The target was a bacterial RapZ C-terminal domain-containing protein.

Target sequence: MNKQHPPFPVTLFSFGYKYGAPQDVNLLFDVRFLSNPFHVAELRSHNGTEAVISEFVLGNSDGKMFLEQLQHTVLYYIKRLQESGKESLRVGIGCTGGHHRSVAVTEALAKSITEQGTEVSHFHRDISKESH

Starting minibinder sequence: QEEEREVRIKVEVYEYDDGRRLYRVTLYRRNKNGEKIPLMQLVFESPDMDLEEFLKLVRRFYPFARLD

In silico complex, binder last:
């Protein structure tokens, strides 16, 4: 006999501010203060799912510090919402175009939450849109 | 930029017919067009949640934010 999963979906997604901030999240974080790969010609055509972009955005002291604090905060609220009997947690992570910084952060956060034993889904809302 | 010095925190409260309350805490700034742009946001039901961990993150990255 299979046991049903407890119904507490955790959803993380990236977005671009140029396409509008989401209105359906419990948590929202602007990451435009992180290192911006757009200004590096070699990196511009890549996106935040690729290691070269992730290292540029998060492999520096500011990126490491932010990711550490972000994962702690999100894991805290996952636990608090679950203990309070809430139904779900949605987290939006934004940068200008939704291609580089927000994507890299979303990927890293999803990995961290999964490593802590929590099921999480994630998607990149604006990753395929024009970056003008 | 002068716009970044105007980072503000606002608290909005919605009360349901049954007396439950939903809080929306938004760290925001205004853009050139006067639109409020959310920088960080937490939405929760009181009293089941505290703000401390969220506010630690806000203070770390936006120490100049002012209450609305």
């Amino acid at each position: 006999m299979n046991k049903q999963h407890p119904p507490f979906p955790v959803t993380l997604f990236s977005f671009g501010y140029k396409y509008g901030a989401p209105q359906d999240v419990n948590l929202l974080f602007d990451v435009r203060f992180l290192s911006n790969p757009f200004h590096v010609a070699e990196l511009r055509s890549h996106n935040g799912t690729e290691a070269v972009i992730s290292e540029f955005v998060l492999g520096n002291s500011d990126g490491k510090m932010f990711l550490e604090q972000l994962q702690h905060t999100v894991l805290y609220y996952i636990k608090r919402l679950q203990e309070s009997g809430k139904e779900s947690l949605r987290v939006g992570i934004g940068c200008t175009g939704g291609h580089h910084r927000s994507v890299a952060v979303t990927e890293a956060l999803a990995k961290s939450i999964t490593e802590q034993g929590t099921e999480v889904s994630h998607f990149h809302r604006d990753i395929s849109k024009e970056s003008h | 930029q002068e716009e970044e010095r105007e980072v503000r925190i606002k608290v909005e409260v919605y009360e349901y017919d049954d007396g439950r309350r939903l809080y929306r805490v938004t760290l925001y700034r205004r853009n050139k067009n006067g639109e409020k742009i959310p920088l960080m946001q937490l939405v929760f039901e009181s009293p089941d949640m505290d703000l401390e961990e969220f506010l630690k993150l806000v203070r770390r990255f936006y120490p100049f934010a002012r209450l609305d």

Every structure and binding outcome described here was computed, not measured.

## Variant 1: L57I

L57I, in the binder's helix, gave much lower predicted affinity than the starting design, which remained the template, the best design so far. Leu57 had packed against the target's Phe29, Gln69 and Thr73, whereas isoleucine only grazed Thr73. Branching closer to the backbone probably kept it from spanning that patch.

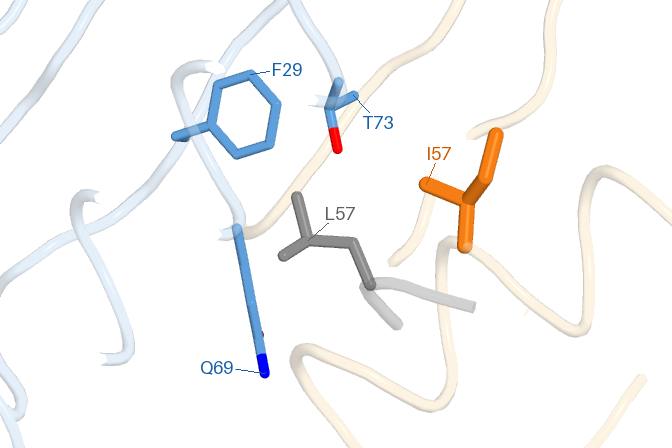
L57I near target Phe29, Gln69 and Thr73, with the old side chain gray, the new one orange and target residues blue. Only one of the repeated predictions is pictured each time, with dashes for its possible hydrogen bonds; the discussion ignores those that don't recur across predictions.

## Variant 2: M40L

M40L, in the binder's third strand, greatly underperformed the template in silico. Leucine still met target Phe29, as methionine had, but binder Phe54 lost target Tyr77 and binder Met49 lost target Leu81. The branched side chain may have seated the strand differently, disturbing packing farther away.

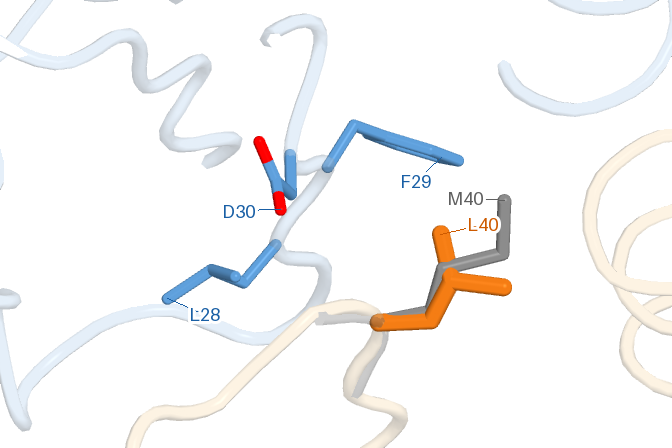
M40L beside target Leu28, Phe29 and Asp30.

## Variant 3: E2P

E2P, in the binder's N-terminal loop, left predicted affinity about the same and was not kept. Neither glutamate nor proline made lasting contact with the target, which probably explains why removing a charge and stiffening the backbone mattered little.

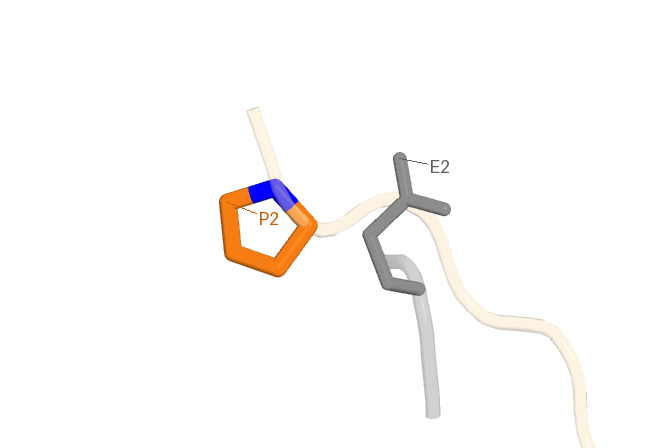
E2P, with the old binder laid onto the new pose and no target residue close enough to draw.

## Variant 4: M40I

With M40I, predicted affinity was far lower. Binder Met40 had rested against target Phe29, but the variant could not be placed reliably, leaving its contacts unknown. Isoleucine is hydrophobic and generally suits strands, so the difficulty may have been its shorter, branched shape.

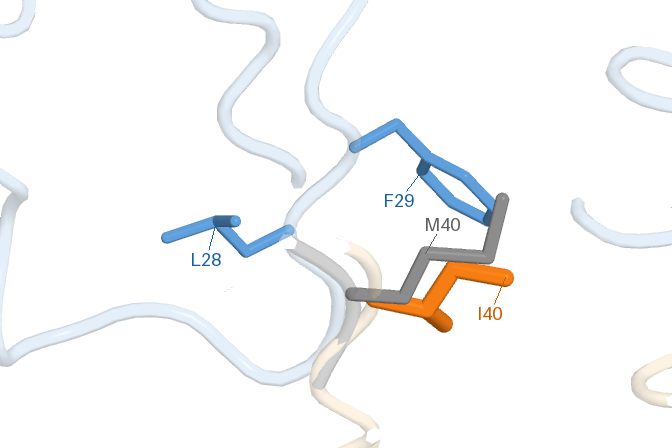
M40I near target Leu28 and Phe29.

## Variant 5: I37V+D50S

I37V+D50S underperformed in silico by a wide margin. In the third strand, Val37 preserved isoleucine's packing against target Tyr17. In a binder loop, Asp50 had hydrogen-bonded to target Tyr76 and Tyr77, whereas serine found no steady partner, and binder Glu53 also lost target His72 and Tyr76. The contacts pointed toward the loop, but neither substitution was tested alone.

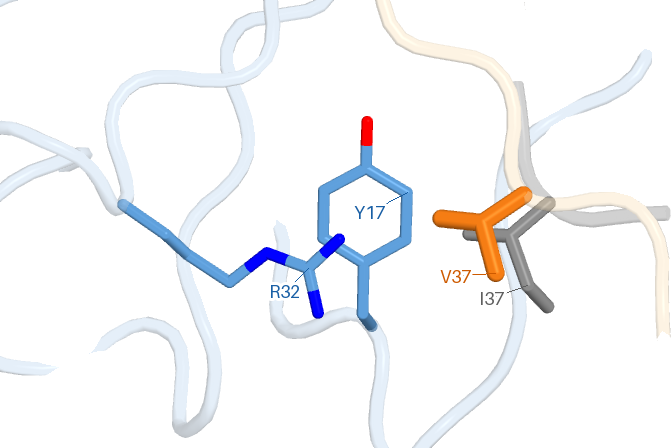
I37V with target Tyr17 and Arg32.

## Variant 6: M40S

M40S lowered predicted affinity sharply. No dependable binding arrangement emerged for this variant. A small, polar serine presumably could not replace the nonpolar surface that methionine had offered the ring of target Phe29.

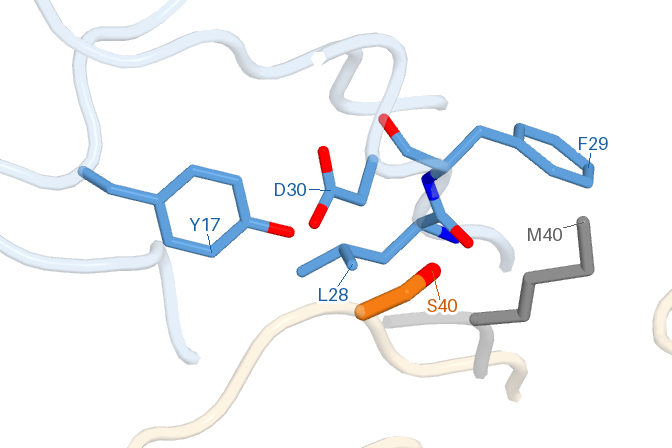
M40S laid onto the earlier design's pose, near target Tyr17, Leu28, Phe29 and Asp30.

## Variant 7: D17P+M40L

D17P+M40L underperformed the template in silico. Binder loop position 17 had no stable target contact before or after. Leu40 kept the contact with target Phe29, while binder Met49 lost target Tyr77 and Leu81. The deficit was smaller than with M40L alone, so proline may have softened it indirectly.

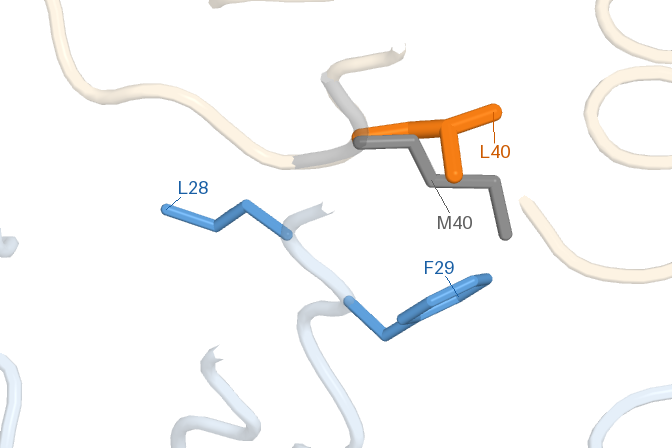
M40L next to target Leu28 and Phe29.

## Variant 8: Q41R

Predicted affinity was much lower with Q41R, in the third strand. Arginine retained glutamine's backbone hydrogen bond to target Leu28, so the local contacts did not explain the drop. Farther away, binder Asp50 lost its bonds to target Tyr76 and Tyr77, and binder Glu53 left Tyr77, hinting that the long, charged side chain was poorly accommodated.

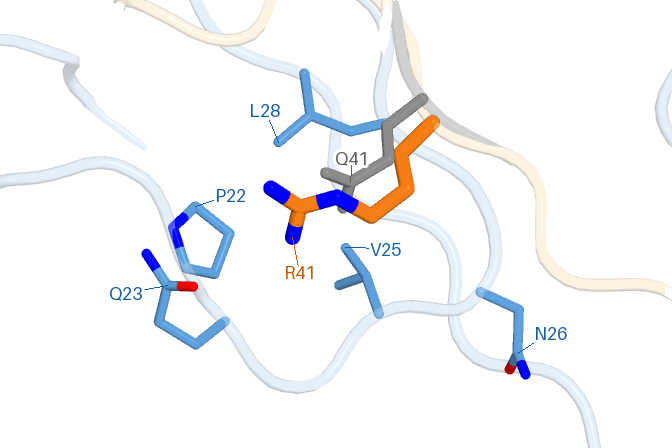
Q41R among target Pro22, Gln23, Val25, Asn26 and Leu28.

## Variant 9: R29E

R29E, in the binder's second strand, gave higher predicted affinity and became the template. Arg29 had placed a positive charge close to target Arg32, whereas glutamate formed a salt bridge with it. Turning repulsion into attraction was the likely source of the gain, which came even though binder Met49 lost target Leu81.

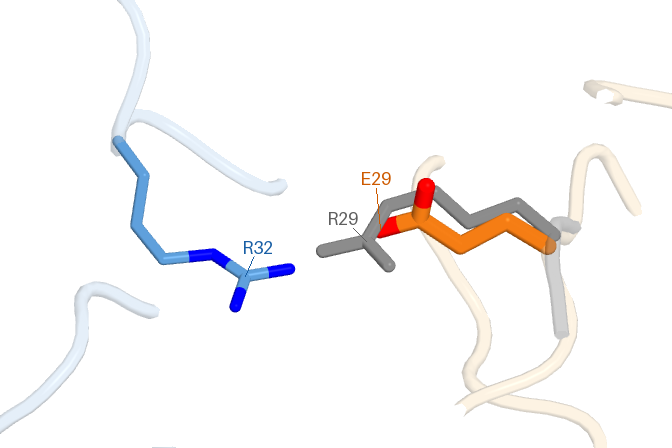
R29E beside target Arg32.

## Variant 10: V43L+Y62R

V43L+Y62R underperformed the new template in silico. In the third strand, Val43 had paired backbone to backbone with target Asn26. Leucine instead packed against target Asn26 and Leu81, with a backbone hydrogen bond to Tyr77. Binder loop residue Tyr62 had brushed target Asp30 and Phe33, and arginine held neither. The binder shifted, and its Leu39, Met40 and Leu42 lost packing. Disturbed strand pairing was a plausible cause, though either substitution could have prompted it.

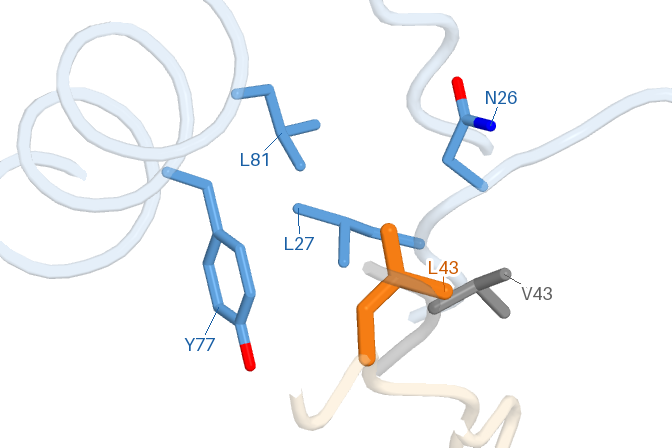
V43L near target Asn26, Leu27, Tyr77 and Leu81, with the old binder laid onto the new pose.

## Variant 11: R60S

The helix substitution R60S gave far lower predicted affinity. Arginine had only skimmed target Met65, and serine gained hydrogen bonds to target Gln69. However, the binder moved, its Met49 losing target Tyr77 and its Asp50 losing bonds to target Tyr76 and Tyr77. The new local bonds apparently did not repay the wider rearrangement.

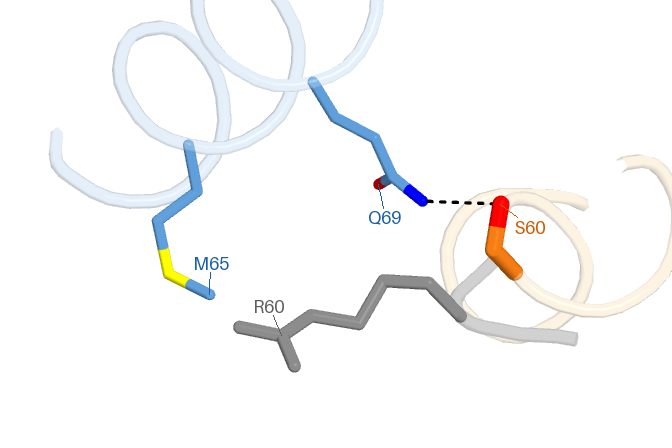
R60S with target Met65 and Gln69.

## Variant 12: P38M+L42V

P38M+L42V, both in the third strand, heavily underperformed in silico. Pro38 had made a backbone hydrogen bond to target Tyr17 and packed against Ala21 and Leu28, while Leu42 had lain against target Leu27 and Tyr77. The variant's placement was too uncertain to assign new contacts. Losing proline's rigidity, leucine's reach or both may have been responsible.

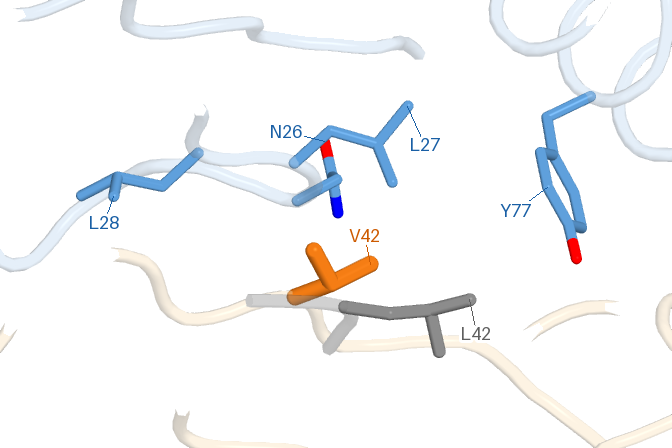
L42V laid onto the earlier design's pose, near target Asn26, Leu27, Leu28 and Tyr77.

## Variant 13: F54I

F54I, in the helix, roughly matched the template in silico and was not carried forward. Phenylalanine had contacted target Leu27 and Tyr77, whereas isoleucine kept only the packing against Tyr77. The backbone hydrogen bond to that tyrosine passed from binder position 54 to Val43. An aromatic ring therefore seemed dispensable here.

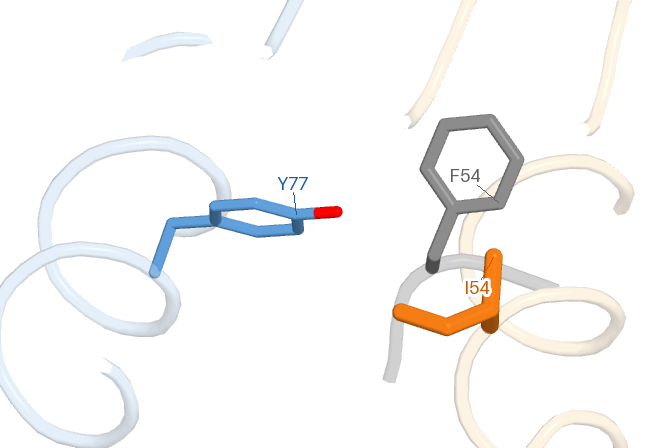
F54I beside target Tyr77, with the old binder laid onto the new pose.

## Variant 14: Q41L+F54M

Q41L+F54M outperformed the template in silico, and both substitutions were carried forward alongside R29E. Leu41 kept the backbone hydrogen bond to target Leu28 and added packing against it. Met54 settled against target Tyr76, in place of phenylalanine's contacts with Leu27 and Tyr77. Nonpolar packing beside the strand pairing may have helped, as may the flexible methionine, but their contributions were not separated.

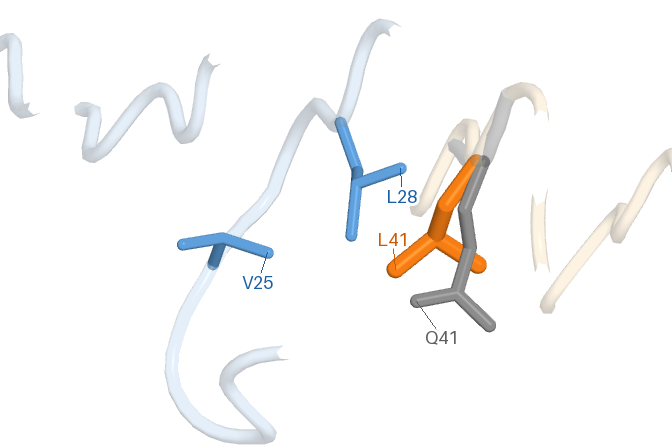
Q41L near target Val25 and Leu28.

## Variant 15: L57I

On the updated template, L57I left predicted affinity essentially unchanged and was not adopted. Leu57 now packed only against target Thr73, and isoleucine exchanged this for Tyr76. Target Phe29 and Gln69 were by then covered by binder Phe61, which may explain why a substitution so costly in the starting design was tolerated.

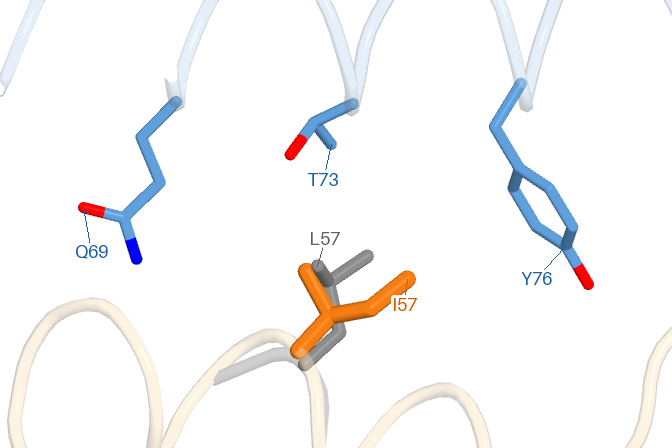
L57I with target Gln69, Thr73 and Tyr76.

## Variant 16: P47R

P47R, in a binder loop, performed on a par with the template in silico and was not retained. Proline had no persistent target contact, while arginine brought a positive charge near target Lys86. Neighboring binder Asp48 gained a hydrogen bond to target Ser84, possibly offsetting any repulsion.

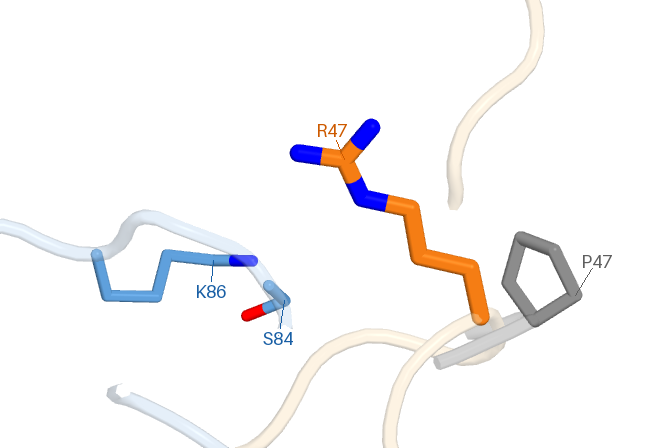
P47R near target Ser84 and Lys86.

## The final design

The best design was R29E+Q41L+F54M, with far higher predicted affinity than the start.

Final sequence: QEEEREVRIKVEVYEYDDGRRLYRVTLYERNKNGEKIPLMLLVFESPDMDLEEMLKLVRRFYPFARLD

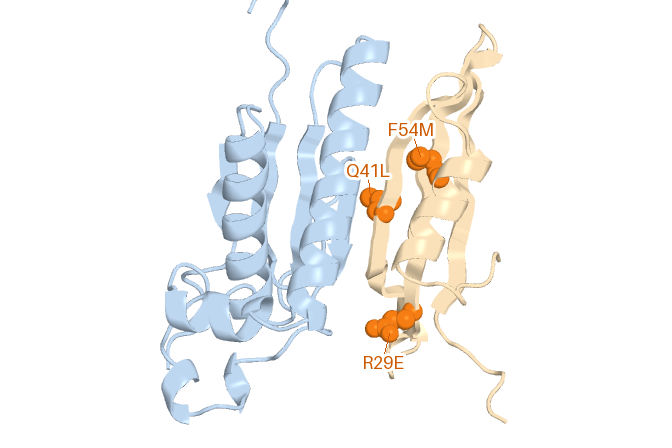
The final complex, with the target pale blue, the binder pale orange and the side chains changed by R29E+Q41L+F54M as orange spheres.

The predictions favored a binder whose third strand paired with the target backbone, joining binder Leu39, Leu41 and Val43 to target Asp30, Leu28 and Asn26. Along that strand they favored nonpolar side chains, most clearly methionine at position 40 against target Phe29, where leucine, isoleucine and serine all fell far short. Leucine at binder position 41 was favored together with methionine at 54, a site that did not require a ring.

Around the strand, the predictions favored acidic groups facing the target's basic residues, especially binder Glu29 opposite target Arg32. Binder Glu45 and Asp48 likewise paired with target Lys86, although neither was varied. Hydrophobic binder residues Met49, Met54, Leu57 and Phe61 covered the target's helical surface from Phe66 to Arg80.

The predictions argued against replacing binder Met40, and against arginine at 29 or 41 and serine at 60. I37V+D50S, V43L+Y62R and P38M+L42V were disfavored as pairs. New local contacts did not raise predicted affinity when they came with a shift of the whole binder.